# Mutating a nanobody against a PqqD family protein

The surface this nanobody covers combines an exposed stretch of β-strand with a neighbouring helical face, where aromatic and aliphatic side chains lie among polar and charged ones. It belongs to a PqqD family protein from Microcoleaceae, and the sequence shown may be just one domain.

Target sequence: MPKFYIPKYVTTTILEDVIILMDLRKNTYYALKDSAVEFWQALEKYDSFDLAINEVSKSYNASKDVIKKDMENFVFSLLKAGLLDRRPTGI

Starting nanobody: QVQLVESGGGLVQVGGSLRLSCVVSGSYSSRYILGWYRQAPGKRREMVADINSAGIEGYAGSVKGRFTISRDNAKKTSYLQMNNVKPEDTGVYYCRLEAGGDYWGQGTQVTVSS

Structure prediction before any mutation:
């Protein structure tokens, strides 16, 4: 899986145990809670999707295949919402 | 085959609360977005809140801190909790499911009175 990029129009704020994503284009915001917080932080931190999956898998008592499927669904959802991009900004 | 039925609309006083429900029947993709849109008289239908299969909650800025979307997967139901309602929240609220297809409910009227 290639690296994913956070678009320039998306800002992030950590508020207690929730991550708030603001889409500056649409005046919309999104709340990431529970495991979605860990998924997002791993995507920000690691250079590849596979590395992010491996790191998240350490935190859960679930198979790596389950974590991979959940993270794939998470990434798909973010791509569809325009909160992630497959390309660096400016392409 | 997929049907969405909204309920919970009605008259509510400014500052009050109301909870809308949307029951989804039929079979649909495990990757979905289930949400609420509203349309005021003379205005375009606009997104209010949605929740996807990954549990990400999205909100229009106009409802910031006042509305909460949730889902109950066992009942195949989405809820929109509307708190501290304002006159501008008046309109027809539609449930929407994006799940391979694009499905809409018939709408439920919410009227905020002073």
């Amino acid at each position: 899986m290639p690296k994913f990029y956070i678009p320039k129009y998306v800002t992030t704020t950590i508020l207690e145990d929730v991550i708030i994503l603001m889409d500056l284009r649409k005046n919309t915001y999104y709340a990431l809670k529970d495991s979605a917080v860990e998924f997002w932080q791993a995507l920000e931190k690691y250079d590849s999707f596979d590395l992010a999956i491996n790191e998240v898998s350490k935190s859960y008592n679930a198979s790596k295949d389950v974590i991979k499927k959940d993270m794939e669904n998470f990434v798909f959802s973010l791509l569809k919402a325009g909160l992630l991009d497959r390309r660096p900004t400016g392409i | 085959q997929v049907q969405l039925v909204e309920s919970g609309g009605g008259l509510v006083q400014v500052g009050g609360s109301l909870r809308l429900s949307c029951v989804v029947s039929g079979s649909y993709s495990s990757r979905y977005i289930l949400g609420w849109y509203r349309q005021a008289p003379g205005k375009r239908r606009e997104m209010v809140a949605d929740i996807n299969s990954a549990g990400i909650e999205g909100y229009a800025g106009s409802v910031k801190g006042r509305f909460t979307i949730s889902r109950d997967n066992a009942k195949k139901t989405s809820y929109l909790q509307m708190n501290n309602v304002k006159p501008e929240d008046t309109g027809v609220y539609y449930c929407r499911l994006e799940a391979g297809g694009d499905y809409w409910g018939q709408g439920t009227q919410v009227t905020v009175s002073s």

All structures and effects here come from computational prediction, not measurement. Numbering is sequential along each chain, with no antibody scheme. Mutations are always in the binder, and each candidate is compared with the working design, meaning the best so far.

At the start, binder residues Glu57, Tyr59 and Gly61 make backbone hydrogen bonds to the target's Ala31, Tyr29 and Asn27. In CDR2, Ile56 rests against target Tyr30, Leu32, Phe74 and Leu78. The binder's Glu57 and Glu98 form salt bridges with target Lys33 and Lys80, respectively.

## Candidate 1: Val53 and Leu54

With valine in place of Ser53 and leucine in place of Ala54, predicted binding improves. In CDR2, Ser53 has no steady contact, whereas valine packs against target Asn73. Ala54 reaches only target Phe74, while leucine also meets Asp70 and Asn73. Fuller coverage of the helix plausibly helps, though the credit can't be divided. This becomes the working design.

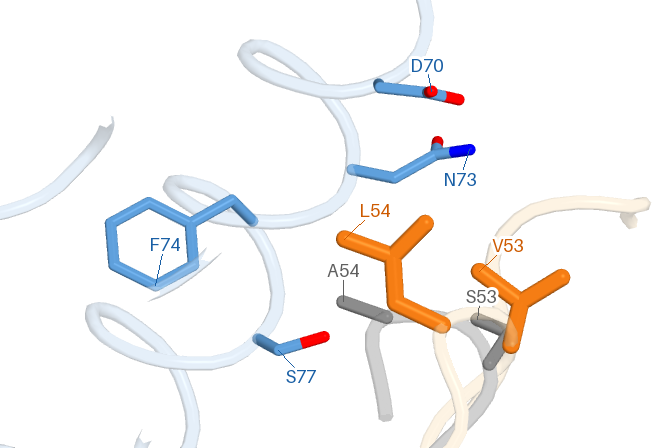
Leucine in place of Ala54 and valine in place of Ser53 beside target Asp70, Asn73, Phe74 and Ser77, with old side chains gray, new ones orange and target residues blue. The close-ups each come from a single predicted structure, whose polar contacts are dashed; the text counts only contacts that most of the models share.

## Candidate 2: Met31, Tyr53, Ile54 and Lys98

As for methionine in place of Arg31, tyrosine in place of Val53, isoleucine in place of Leu54 and lysine in place of Glu98, this binder is predicted to hold the target far more loosely. No reliable pose emerges. Methionine cannot keep Arg31's salt bridge to target Glu72, and Lys98 would put a positive charge near target Lys80. Either could hurt, as could reshaping the two helix contacts. All four are dropped.

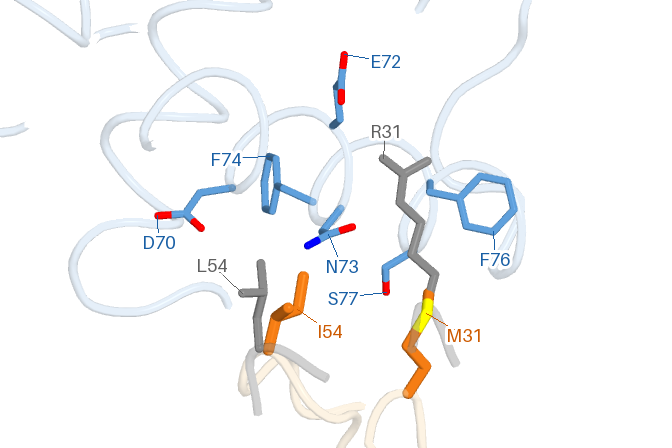
Isoleucine in place of Leu54 and methionine in place of Arg31, with target Asp70, Glu72, Asn73, Phe74, Phe76 and Ser77.

## Candidate 3: Met52

With methionine in place of Asn52, the computed affinity appears higher than the working design's. Asparagine hydrogen-bonds to target Ser77. Methionine gives up that bond but still packs there and also reaches target Tyr30, so a flexible nonpolar chain seems well suited to spanning helix and strand. Binder Leu54 also trades target Asp70 and Asn73 for Phe39. Met52 is carried forward.

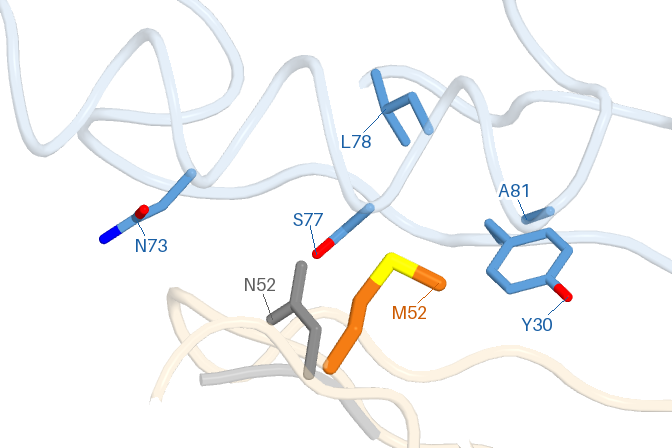
Methionine in place of Asn52, with target Tyr30, Asn73, Ser77, Leu78 and Ala81.

## Candidate 4: Leu56 and Gly59

When you put leucine in place of Ile56 and glycine in place of Tyr59, predicted affinity falls sharply, and the binder cannot be placed with confidence. Ile56 normally nestles among target Tyr30, Leu32, Ala36 and Phe74, where leucine's different branching may fit poorly. Glycine removes the ring lying against target Tyr29 and may loosen the paired backbone. Either could be responsible, and neither is kept.

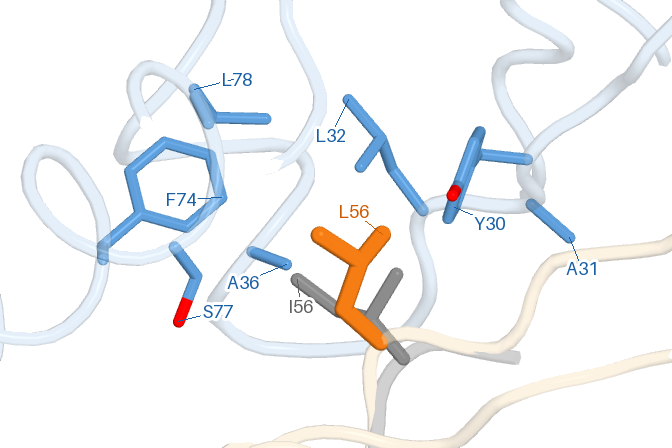
Leucine in place of Ile56, with target residues including Tyr30, Leu32, Ala36 and Phe74.

## Candidate 5: Tyr31 and Glu50

Checking tyrosine in place of Arg31 with glutamate in place of Asp50 shows predicted affinity going up. The contacts at these positions don't explain why. In CDR1, arginine's salt bridge to target Glu72 and hydrogen bond to Asn73 give way to a tyrosine with no steady partner, while Glu50 bonds to target Tyr30 just as aspartate does.

Small adjustments elsewhere may help: the backbone of binder Tyr32 bonds to target Ser77, Met47 meets target Tyr30, and Val53 meets target Phe74. Both mutations join the working design.

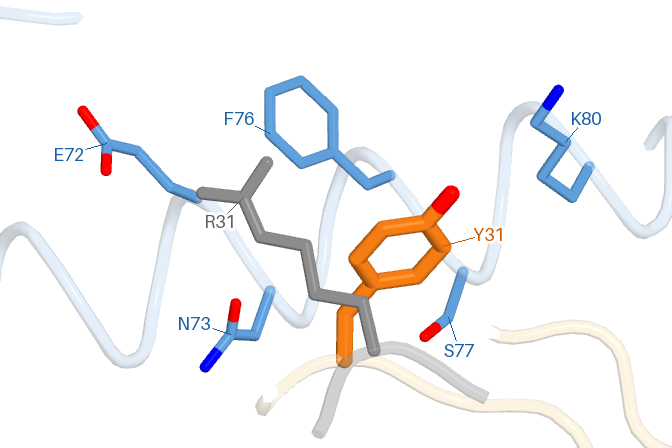
Tyrosine in place of Arg31, with target Glu72, Asn73, Phe76, Ser77 and Lys80.

## Candidate 6: Ala32, His54, Asp55 and Ala58

With alanine in place of Tyr32, histidine in place of Leu54, aspartate in place of Gly55 and alanine in place of Gly58, modelled binding improves. Histidine keeps leucine's packing against target Ala36, Phe39 and Phe74 and adds hydrogen bonds to Ser35 and Asp70. A ring with polar nitrogens makes sense in a hydrophobic hollow with a polar rim.

Ala58 settles against target Tyr30, Asp55 only grazes target Ala31, and Ala32 loses the bond to target Ser77. Binder Tyr31 now hydrogen-bonds to target Asp70. No single mutation can claim the gain, and all four go forward.

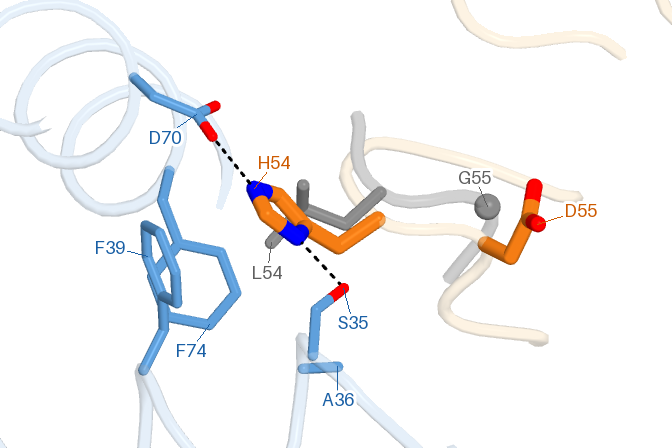
Histidine in place of Leu54 and aspartate in place of Gly55, with target Ser35, Ala36, Phe39, Asp70 and Phe74.

## Candidate 7: Asp57 and Asn58

Regarding aspartate in place of Glu57 and asparagine in place of Ala58, the prediction is a much looser grip on the target. Local contacts say little about why: Asp57 retains the links to target Ala31 and Lys33, and Asn58 still meets target Tyr30. However, binder Tyr31 loses target Asp70, and Val53 loses target Phe74 and Ser77, suggesting a shift on the helix. The pair is set aside.

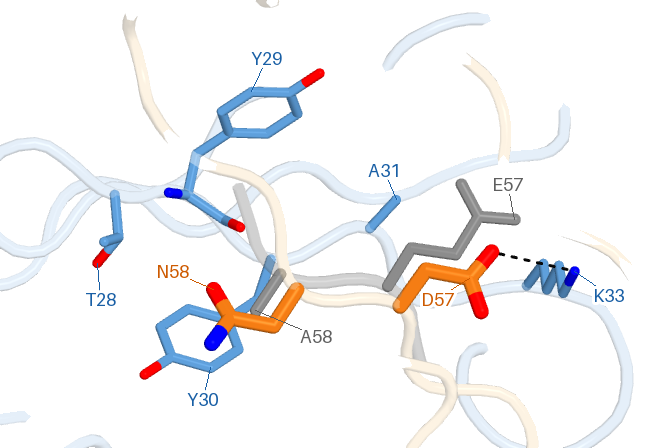
Aspartate in place of Glu57 and asparagine in place of Ala58, with target Thr28, Tyr29, Tyr30, Ala31 and Lys33.

## Candidate 8: Thr53 and Asp59

The variant with threonine in place of Val53 and aspartate in place of Tyr59 seems to have far lower computed affinity. Threonine resembles valine in shape but is polar, and it only brushes the helix. Asp59 keeps the backbone bond to target Tyr29 but loses the packing against it. Binder His54 also lets go of target Ser35 and Ala36. Lost nonpolar contact at either mutated site could explain the drop, and the working design stands.

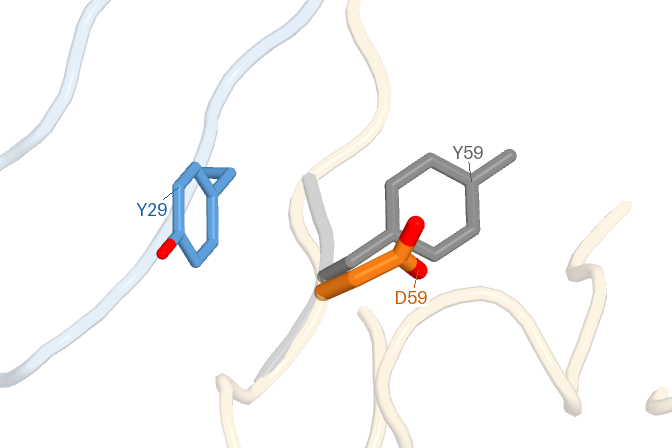
Aspartate in place of Tyr59, beside target Tyr29.

## Candidate 9: Asn31, Leu53, Gln54 and Tyr57

When you put asparagine in place of Tyr31, leucine in place of Val53, glutamine in place of His54 and tyrosine in place of Glu57, expected affinity falls. Asn31 loses the bond to target Asp70, and Leu53 packs against target Asn73 instead of Phe74. Gln54 lies along the helix without histidine's hydrogen bonds, while Tyr57 keeps its backbone pairing but cannot form the salt bridge to target Lys33.

Binder Asp55 gains bonds to target Lys33 and Ser35, but approaches the like-charged Asp34. The losses apparently dominate, and none of these mutations stays.

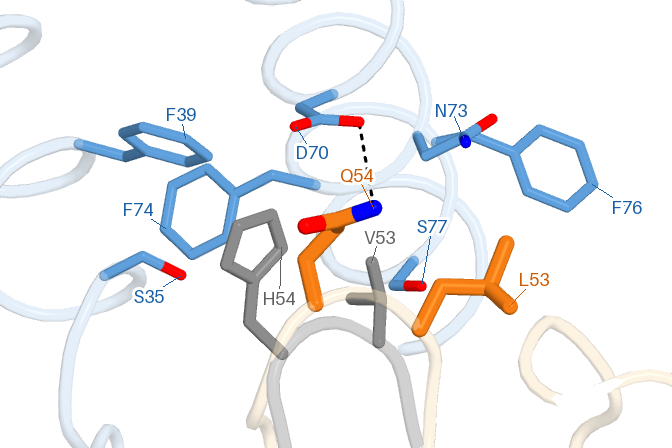
Glutamine in place of His54 and leucine in place of Val53, with target residues including Ser35, Asp70, Asn73 and Phe74.

## Candidate 10: Arg56

A check of arginine in place of Ile56 has predicted affinity going steeply down, with no dependable pose. This mutation comes alone, so the loss belongs to it. The pocket formed by target Tyr30, Leu32, Ala36 and Phe74 is largely nonpolar, and it probably cannot accommodate a long, charged side chain. Isoleucine stays.

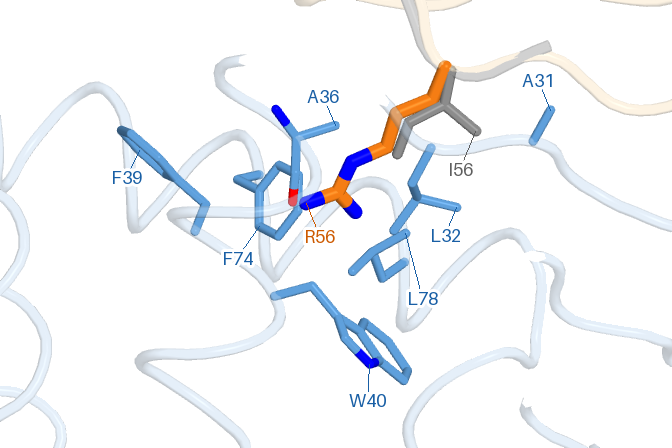
Arginine in place of Ile56, overlaid on the working design's pose, with target residues including Leu32, Ala36, Phe39 and Phe74.

## Candidate 11: Asn58

With asparagine in place of Ala58, predicted binding holds about steady. Both side chains rest against target Tyr30, so this position seems to have some latitude. That points to Asp57, alone or together with Asn58, as the problem in candidate 7. The working design keeps alanine.

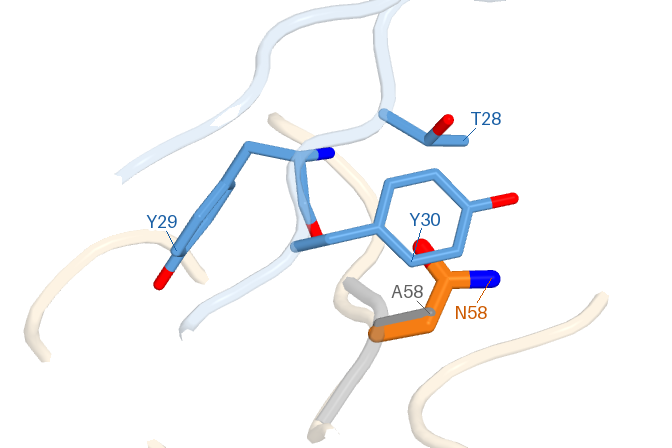
Asparagine in place of Ala58, with target Thr28, Tyr29 and Tyr30.

## Candidate 12: Lys53 and Glu55

As for lysine in place of Val53 and glutamate in place of Asp55, the modelled binder holds the target far more loosely. Lysine loses valine's packing against target Phe74 and only skims Ser77. Glu55 is as peripheral as aspartate, and binder His54 slips from target Ser35 and Ala36. Losing valine's compact fit is the likelier cause, though it isn't tested alone. Both are discarded.

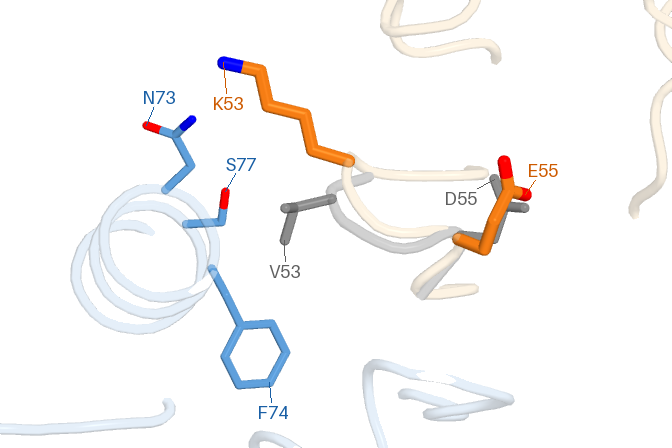
Glutamate in place of Asp55 and lysine in place of Val53, with target Asn73, Phe74 and Ser77.

## Candidate 13: Ile31 and Ser52

With isoleucine in place of Tyr31 and serine in place of Met52, computed affinity looks far lower than the working design's. Isoleucine has no hydroxyl to offer target Asp70, and serine seems too short to span target Tyr30 and Ser77. Binder Val53 loses its helix packing too. The result fits the earlier gain from Met52, though both mutations may contribute. Neither is retained.

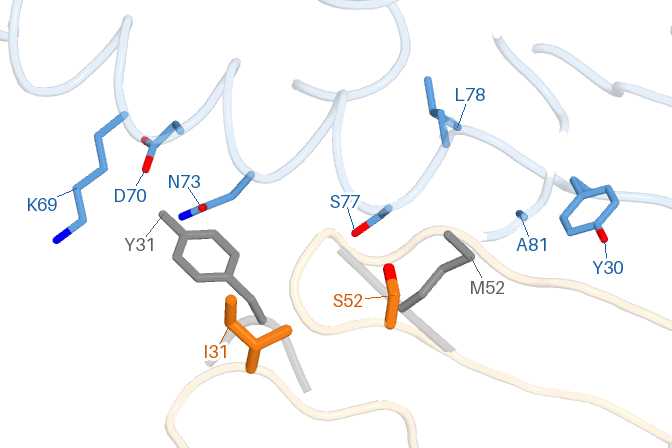
Isoleucine in place of Tyr31 and serine in place of Met52, with target residues including Tyr30, Asp70, Asn73 and Ser77.

## Candidate 14: Tyr56 and Arg59

When you put tyrosine in place of Ile56 and arginine in place of Tyr59, predicted affinity plunges and no trustworthy pose remains. Tyrosine may be too bulky for isoleucine's pocket, while arginine removes the aromatic partner of target Tyr29. Their effects can't be separated, and the working design is unchanged.

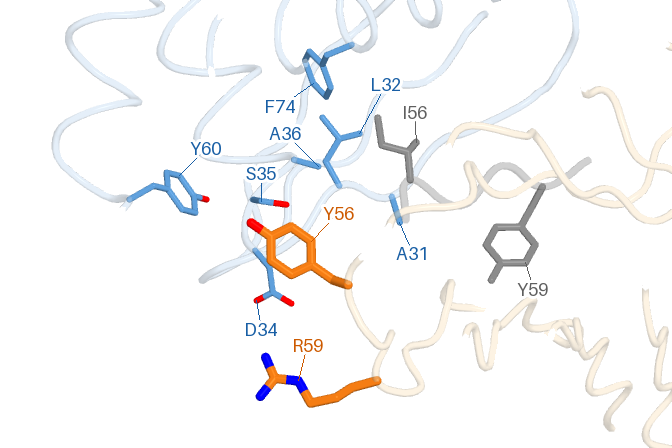
Tyrosine in place of Ile56 and arginine in place of Tyr59, overlaid on the working design's pose, with target residues including Leu32, Ala36, Tyr60 and Phe74.

## Candidate 15: Ala54 and Gly55

Checking alanine in place of His54 with glycine in place of Asp55 shows expected affinity well down. Both restore starting residues. Alanine touches only target Phe74, giving up the bonds to Ser35 and Asp70 and the packing against Ala36 and Phe39. Position 55 grazes target Ala31 either way, so the vacated hollow is the more likely explanation. Neither reversion is kept.

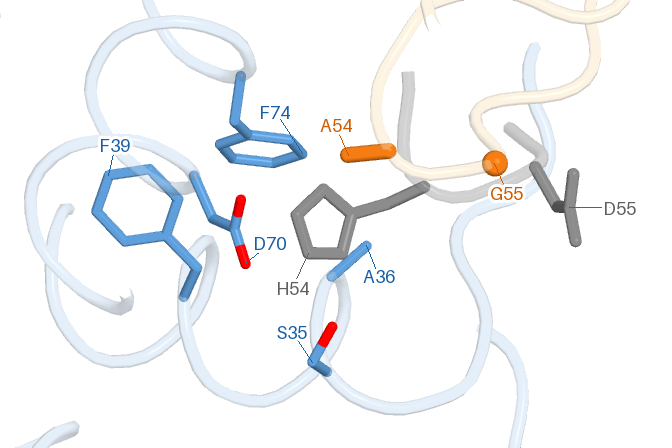
Alanine in place of His54 and glycine in place of Asp55, with target Ser35, Ala36, Phe39, Asp70 and Phe74.

## Candidate 16: Thr54

With threonine in place of His54, predicted binding weakens greatly. Threonine meets target Asn73 and hydrogen-bonds to Ser77, but keeps none of histidine's partners, and binder Tyr31 loses target Asp70. This lone mutation suggests that polarity is not enough here: the side chain must also reach into the hollow. Histidine stays.

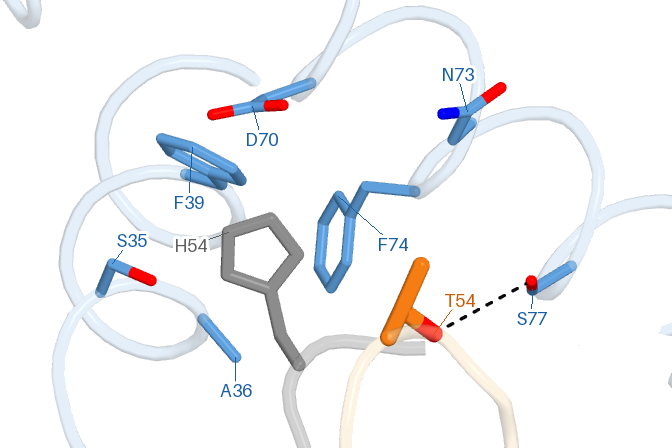
Threonine in place of His54, with target Ser35, Ala36, Phe39, Asp70, Asn73, Phe74 and Ser77.

## The resulting design

The best design overall is candidate 6, with a confidently modelled interface and far better predicted binding than the start. It carries Tyr31, Ala32, Glu50, Met52, Val53, His54, Asp55 and Ala58.

Final nanobody: QVQLVESGGGLVQVGGSLRLSCVVSGSYSSYAILGWYRQAPGKRREMVAEIMVHDIEAYAGSVKGRFTISRDNAKKTSYLQMNNVKPEDTGVYYCRLEAGGDYWGQGTQVTVSS

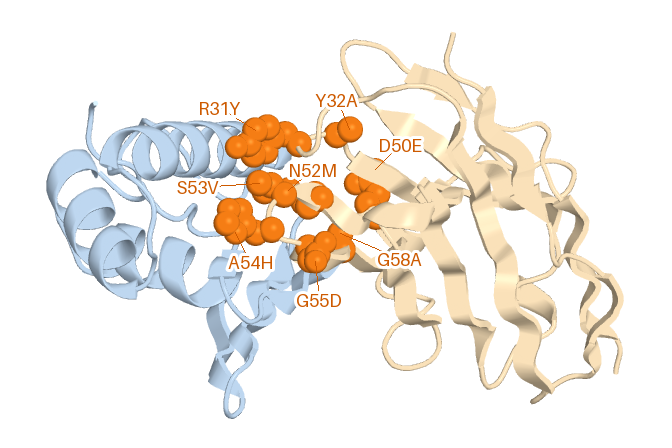
The whole final complex, with the target pale blue, the binder pale orange and side chains that differ from the start as orange spheres.

## What this target wants from a binder

The predictions favor a binder that pairs its backbone with the target strand, through positions 57, 59 and 61, while CDR2 fills the space beside the helices. The best single-mutation evidence supports methionine at 52 to span target Tyr30 and Ser77, histidine at 54 to pack near target Phe39 and Phe74 while bonding to Ser35 and Asp70, and isoleucine at 56 for the nonpolar pocket.

Evidence from combined mutations leans toward compact, nonpolar valine at 53, tyrosine at 59 against target Tyr29, and tyrosine at 31 near target Asp70. It also favors glutamates at 57 and 98, opposite target Lys33 and Lys80. Position 58 accepts alanine or asparagine.

The predictions argue against short side chains at 52 or 54, charge or extra bulk at 56, polar replacements at 53, shortening Glu57 and removing the ring at 59.